Mutating a minibinder against the bactofilin CcmA

The binder covers a stretch of β-strands and adjoining loops toward the C-terminal end of CcmA, a bactofilin-family protein from Bacteroidota. This surface offers backbone groups for strand pairing, hydrophobic side chains and some positive charge.

The target sequence, possibly one domain of the protein, is: MFTQEKRSKFSSEGSKDQNKIAQGTKIIGNLEAKGCFRIDGIVEGNVKTPGKVVIGKDGFIKGYLECENADIEGKFIGKLLIKNTLSLRSTALIEGEAIVAKLTVEPGATFNATCSMKGGVKTINNERGGQEQTQKGKEKSA

The starting minibinder has 77 residues: GNPGEDVPYPLSFKSITEALDFIAEQYKDYDFVMDINLKPGNGIINVIVFDPDKPEPDIYRYTLRRLKSGDWLLRRQ

Structure prediction before any mutation:
């Protein structure tokens, strides 16, 4: 019988099934899992999980990363689709493009990418056409 | 008018994150992306605002520079 109570509700940590790619490993291809990833080696291709991905200081992903939260000390080149928070540590080196809800950056990090917050989701302000410059000015302020 | 035109730049922030959040907040009602180029002590941020009624996007440029205090100075070009 399995007990169901889990404090295992470390749901907030969502790191149950951790997938670790050790330093010195190189993978060319696609990695997909339900759990989290810790990448200390090299991955060329796509990495996808609804959980968290950590790229360690010696880790490098080149290609595509899609996940809920990412914490990067190492290197990433390509496209990041992070459903919530992308956190860059002081040694991080990122190039390409990123779609995130929140970006946090420690001093020292290198980040050369176009970044779209919340995937380009517009606020309720009807950016479309709505405003048109109504006036600049006037009130203007303008 | 332009987003943030009344902001008295330059401004100082305790972190890069706070500076980026401040910029993004000025454009929250727009369809925008940030072209971010950060190096250890400085950075350039171009905010690109898309308007479907215009043939080209509007671009607003900022620079970040780390001060000796450890704070970050944000300027609008």
């Amino acid at each position: 019988m399995f007990t169901q109570e889990k404090r295992s509700k470390f749901s907030s940590e969502g790191s149950k099934d951790q997938n670790k790619i050790a330093q010195g490993t190189k993978i060319i291809g696609n990695l997909e899992a339900k759990g989290c990833f810790r990448i200390d080696g090299i991955v060329e291709g796509n990495v996808k999980t609804p959980g968290k991905v950590v790229i360690g200081k010696d880790g490098f992903i080149k290609g595509y990363l899609e996940c809920e939260n990412a914490d990067i000390e190492g290197k990433f080149i390509g496209k990041l689709l992070i459903k919530n928070t992308l956190s860059l540590r002081s040694t991080a080196l990122i190039e390409g493009e990123a779609i995130v809800a929140k970006l946090t950056v420690e001093p020292g990090a290198t980040f050369n990418a176009t970044c779209s917050m919340k995937g380009g989701v517009k606020t309720i302000n009807n950016e479309r056409g709505g405003q048109e410059q109504t006036q600049k000015g006037k009130e203007k302020s303008a | 008018g332009n987003p943030g035109e009344d902001v008295p730049y330059p401004l100082s922030f305790k972190s890069i994150t706070e500076a980026l959040d401040f910029i993004a907040e000025q454009y929250k009602d727009y369809d925008f992306v940030m072209d971010i180029n950060l190096k250890p002590g400085n950075g350039i941020i171009n905010v690109i605002v898309f308007d479907p009624d215009k043939p080209e996007p509007d671009i607003y440029r900022y620079t970040l520079r780390r001060l000796k205090s450890g704070d970050w100075l944000l300027r609008r070009q």

The binder's second strand pairs with the target, with Met34, Ile36 and Leu38 making backbone hydrogen bonds to target Cys115, Ala113 and Phe111, respectively. Its first helix lies against target Lys102, Thr104 and Val105. All structures and effects on binding here are a computational model's plausible estimates, and none has been measured. Each mutant is compared with the reference, the best design so far, which at first is the starting design.

I16V is predicted to bind better. In the binder's first helix, valine rests against target Val105 as isoleucine does, with one carbon fewer. The binder shifts, and its Trp72 leaves target Pro107. The smaller side chain may let the helix settle more comfortably while preserving the hydrophobic contact. This mutant becomes the reference.

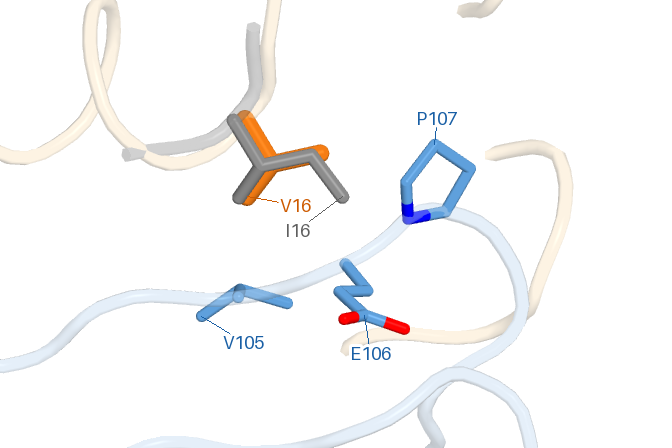
I16V beside target Val105, Glu106 and Pro107, with the old side chain gray, the new one orange and target residues blue. These views use one predicted model apiece and draw its polar contacts as dashes; some don't hold up in repeat predictions, and the text doesn't count them.

F32L/L38M ranks far lower. In the reference, binder Phe32 lies against target Lys118, while Leu38 contacts target Phe111 and hydrogen-bonds through its backbone to Phe111 and Asn112. The mutant cannot be placed reliably on the target. Losing an aromatic ring or exchanging leucine for the more flexible methionine could loosen the paired strand, but the effects cannot be separated.

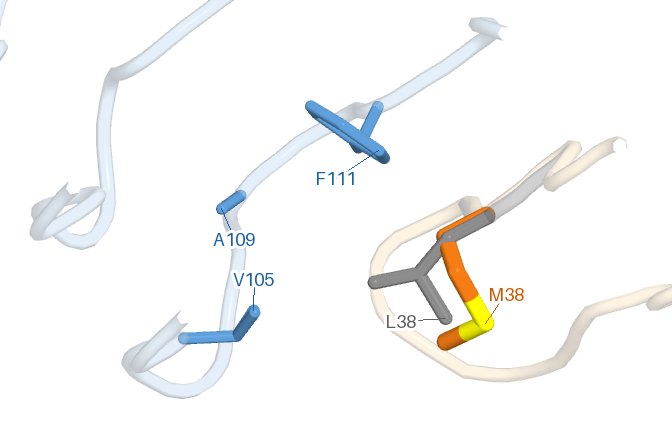
L38M laid onto the reference pose, with target Val105, Ala109 and Phe111.

T17G/D21Y brings a large predicted loss. Binder Thr17 ordinarily touches target Thr104 and hydrogen-bonds to the backbone of Val105, and binder Asp21 forms a salt bridge with target Lys102. Glycine has no hydroxyl and tends to destabilize helices, while tyrosine lacks the negative charge. Either change could explain why no dependable binding arrangement emerges.

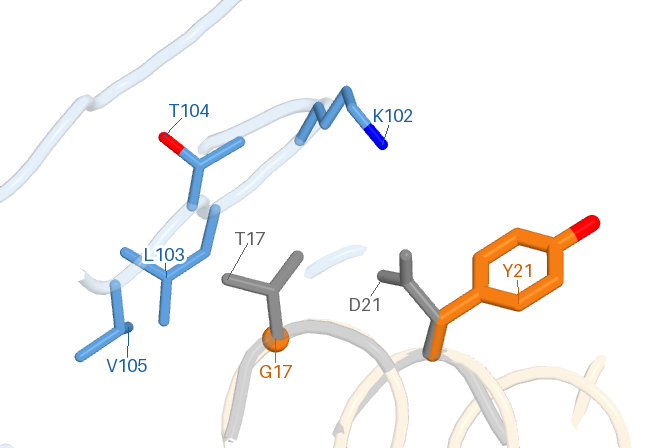
T17G/D21Y overlaid on the reference pose, near target Lys102, Thr104 and Val105.

Y30K/N37Q is expected to hurt binding. The backbone of binder Tyr30 hydrogen-bonds to target Lys118, whereas lysine in this loop keeps no lasting contact, perhaps because like charges repel. Binder residue 37 only grazes target Phe111 and Asn112 as either amide. The contacts point toward Y30K, though neither mutation is tested alone.

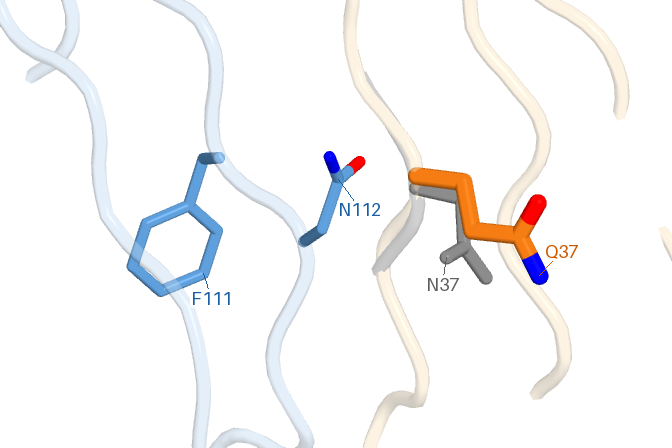
N37Q next to target Phe111 and Asn112.

Y30K/D35E is predicted to bind much worse. Binder Tyr30 is replaced again, now along with Asp35, which sits against target Thr114, and the modelled complex becomes uncertain. The drop is larger than with Y30K/N37Q, suggesting that the longer glutamate fits poorly, at least alongside Lys30.

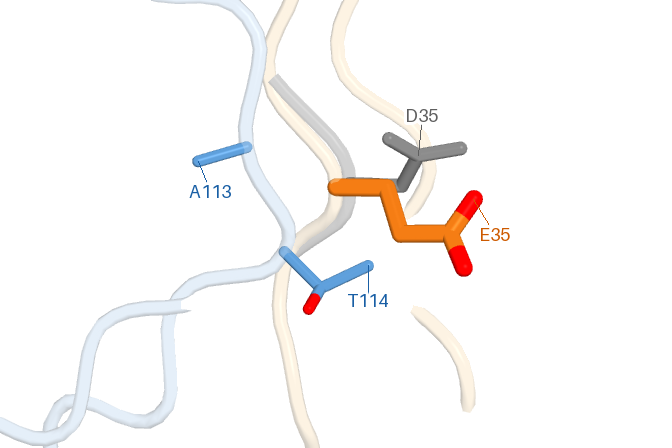
D35E placed on the reference pose, with target Ala113 and Thr114.

I36T ranks far below the reference. Threonine keeps the contact with target Phe111 and the backbone pairing with Ala113, and even adds a hydrogen bond to the Ala113 backbone. It probably covers the aromatic ring less well than isoleucine, and burying a hydroxyl means stripping away its water. An extra hydrogen bond need not repay those costs.

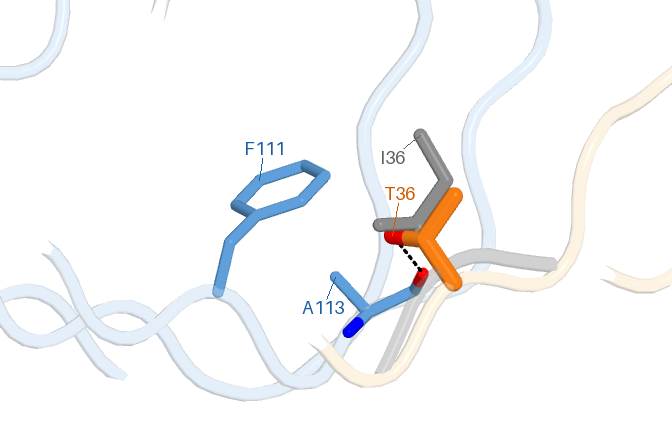
I36T with target Phe111 and Ala113, the old binder laid onto the new pose.

P40Q is predicted to weaken binding sharply. The binder's proline nestles against target Gly108, but glutamine only skims Gly108 and Ala109. Binder Trp72 regains target Pro107, while Leu38 loses its packing against target Phe111. The rigid proline may hold its loop in a shape that keeps the neighboring strand seated.

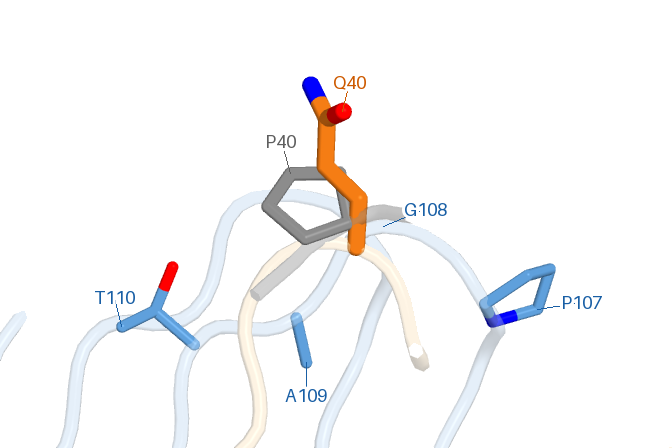
P40Q beside target Pro107, Gly108, Ala109 and Thr110.

F13K/G43A ranks higher. Neither binder position, in the first and third strands respectively, has a persistent contact with the target before or after, so the contacts do not explain the gain. An effect on the binder's own fold is possible. Both mutations join I16V in the reference.

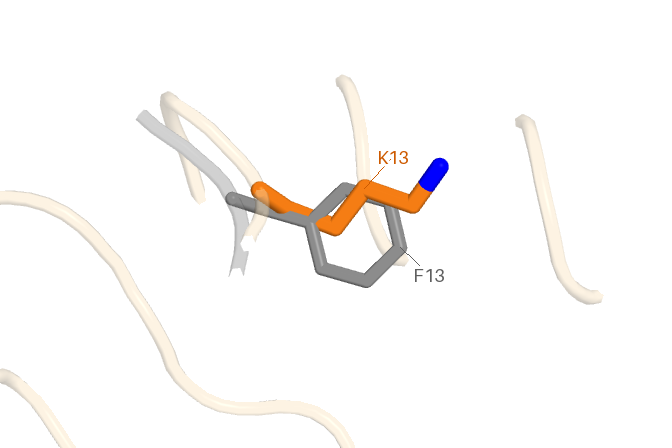
F13K, with no target residue near enough to draw.

D29E/M34I is expected to hurt considerably. Binder Asp29 has no stable target contact, but Met34 pairs with target Cys115 and lies against Met117. The mutant has no trustworthy placement. Isoleucine branches close to the backbone and may not reproduce methionine's flexible reach, although D29E could also contribute.

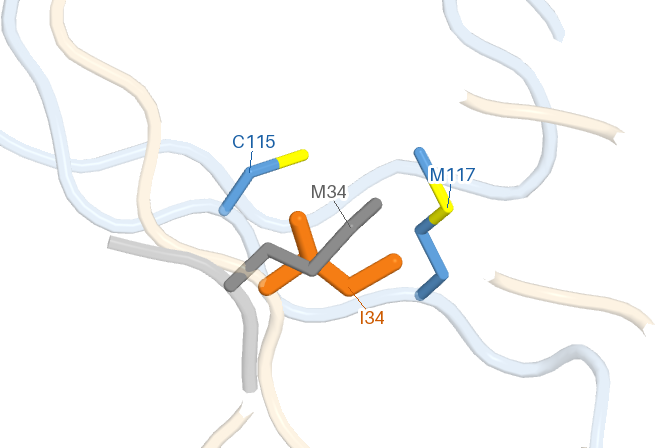
M34I superimposed on the reference pose, with target Cys115 and Met117.

V33A gives a predicted loss. The binder's valine sits against target Ser116, whereas alanine hardly reaches Thr114, Cys115 or Ser116. Binder Asp35 also loses its contact with target Thr114. Valine's greater bulk and its preference for β-strands probably help keep this segment close to the target.

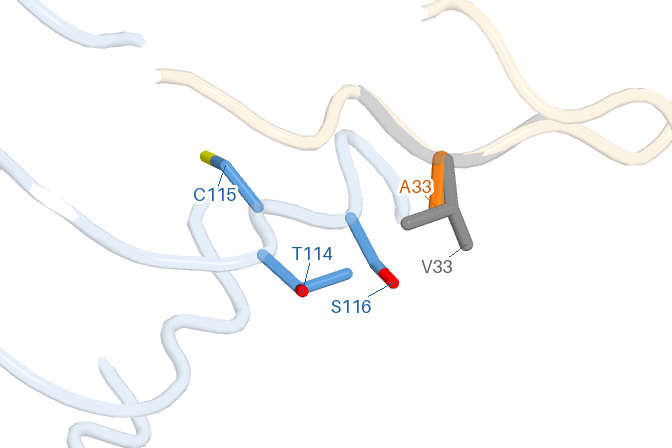
V33A opposite target Thr114, Cys115 and Ser116.

Y27L ranks much lower. Neither residue at this position in the binder's helix steadily engages the target, yet binder Val33 loses its hold on target Ser116. The tyrosine may support the paired strand from within the binder, which would make it important without a direct contact.

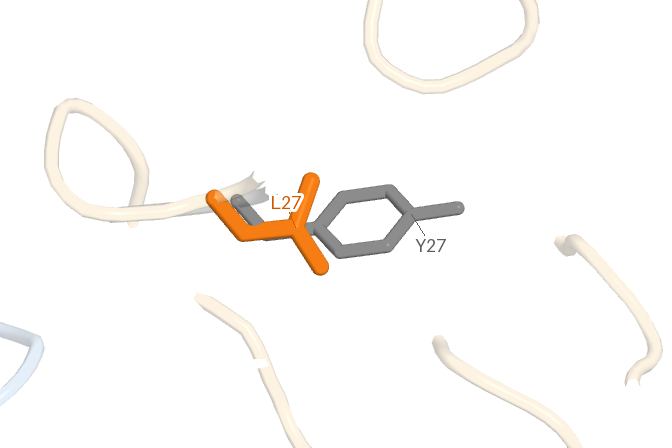
Y27L, with the old binder laid onto the new pose and no target residue close enough to show.

N2P/D35A is predicted to strengthen binding. Binder residue 2 makes no sustained target contact in either form. At position 35, aspartate's packing against target Thr114 gives way to alanine's light touch on Ala113 and Thr114. A small, uncharged side chain may be easier to accommodate here, or proline may restrain the binder's N-terminus. Neither can take sole credit, and both are carried into the reference.

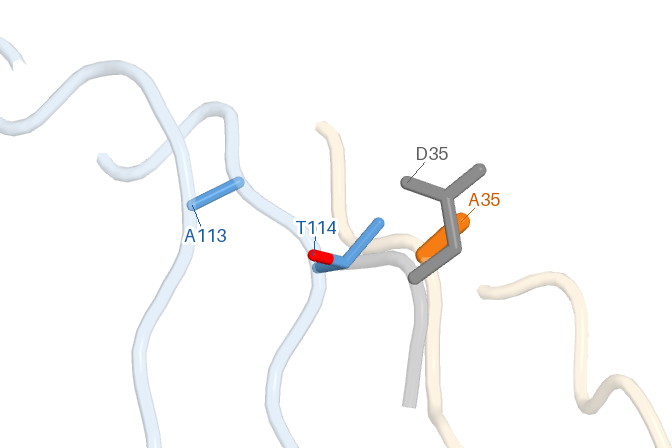
D35A alongside target Ala113 and Thr114.

Y9F/R66K produces a large predicted loss. Binder residue 9 has no regular target contact with or without its hydroxyl, and lysine at 66 gives up arginine's faint contact with target Pro107. So small a change at the interface does not explain the result. Even conservative substitutions may disturb hydrogen bonds within a binder.

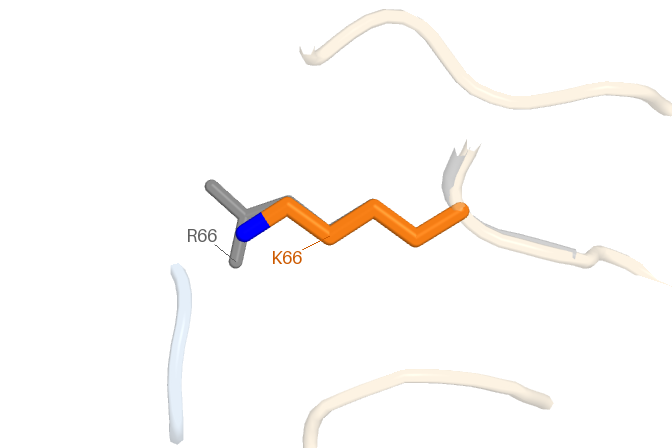
R66K, with the old binder overlaid on the new pose and no target residue within drawing range.

R66A alone is predicted to bind far worse. Binder Arg66 merely brushes target Pro107, yet with alanine there the binder's placement becomes unreliable. Both mutants that remove this arginine fare badly, which suggests a structural role that lysine's positive charge may not be enough to fill.

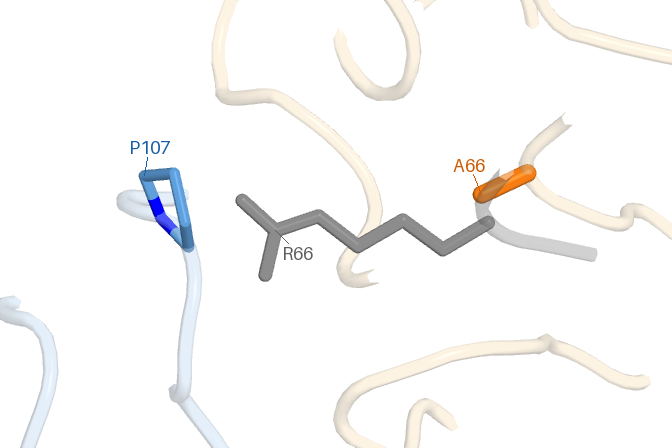
R66A laid onto the reference pose, near target Pro107.

A35K ranks lower. Lysine restores packing against target Thr114, which the binder's alanine scarcely touches, so more contact is not always a benefit. Together with the aspartate and glutamate results, this suggests that the site prefers a small, neutral residue to a larger one of either charge.

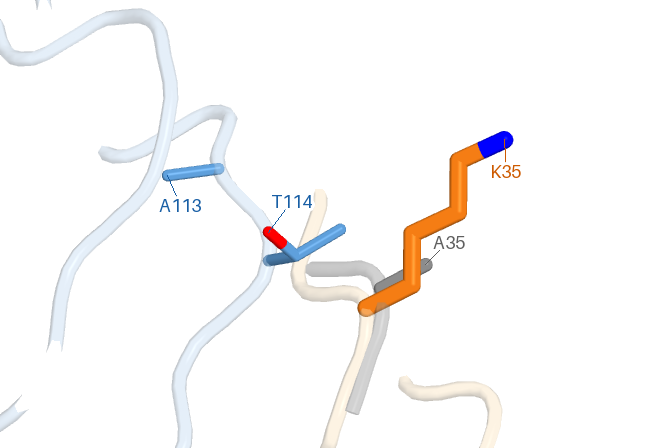
A35K facing target Ala113 and Thr114.

P3A leaves predicted binding about the same. The binder shifts on the target, but neither proline nor alanine in this N-terminal loop makes a lasting contact. The proline ring appears dispensable here, and the reference is kept.

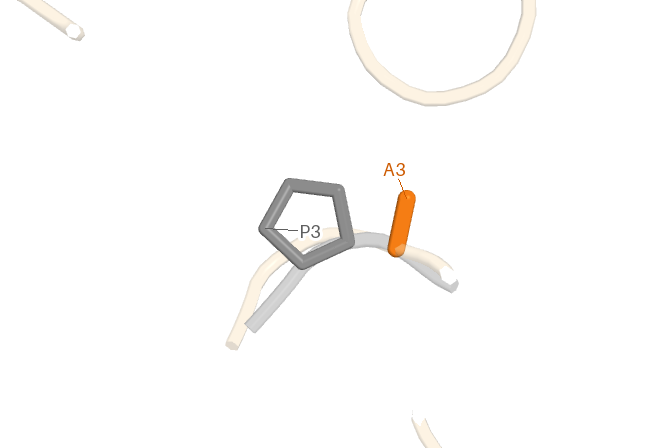
P3A, with no target residue close enough to appear.

F22Y/Q26R is expected to weaken binding. Both positions lie in the binder's first helix and lack steady target contacts before and after, so the interface offers no explanation. The added hydroxyl or positive charge might alter how the helix fits against the rest of the binder.

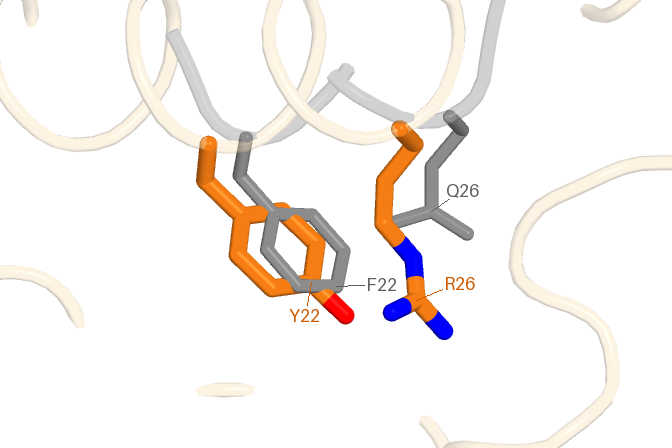
F22Y/Q26R, with no target residue near enough to include.

The best design is N2P/F13K/I16V/D35A/G43A, which ranks far above the starting design and has a confidently predicted interface.

Its sequence is: GPPGEDVPYPLSKKSVTEALDFIAEQYKDYDFVMAINLKPGNAIINVIVFDPDKPEPDIYRYTLRRLKSGDWLLRRQ

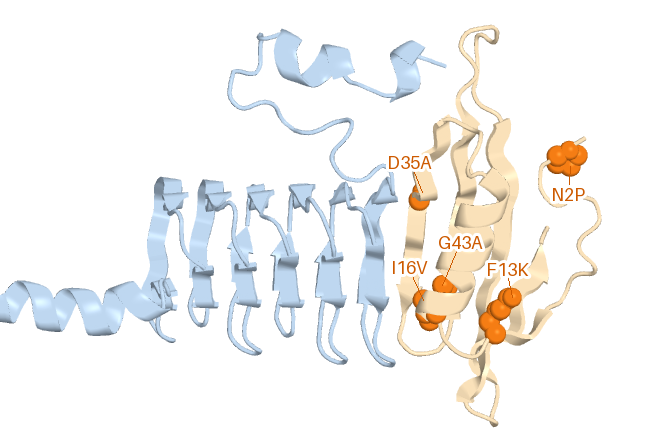
The whole final complex, with the target pale blue, the binder pale orange and the side chains that differ from the start as orange spheres.

The predictions favor a binder that pairs a strand with target Phe111, Ala113 and Cys115 and supports that pairing with hydrophobic side chains. Binder Ile36 and Leu38 cover target Phe111, and Met34 meets target Met117, with the clearest evidence for keeping position 36 nonpolar. On either side, binder Val33 supplies bulk against target Ser116 and Pro40 fits against target Gly108. In the best design, binder Asn37 also hydrogen-bonds to target Asn112, and position 35 is small and neutral.

On the binder's helix, the favored arrangement has a compact Val16 against target Val105, Thr17 hydrogen-bonding to that residue's backbone, and an acidic Asp21 facing target Lys102, although positions 17 and 21 are only tested together. The predictions argue against trading hydrophobic packing for a polar contact at 36, trimming Val33, loosening the loop at Pro40 or putting a long, charged side chain at 35. They also favor keeping binder Tyr27 and Arg66, which appear to matter despite having little or no contact with the target.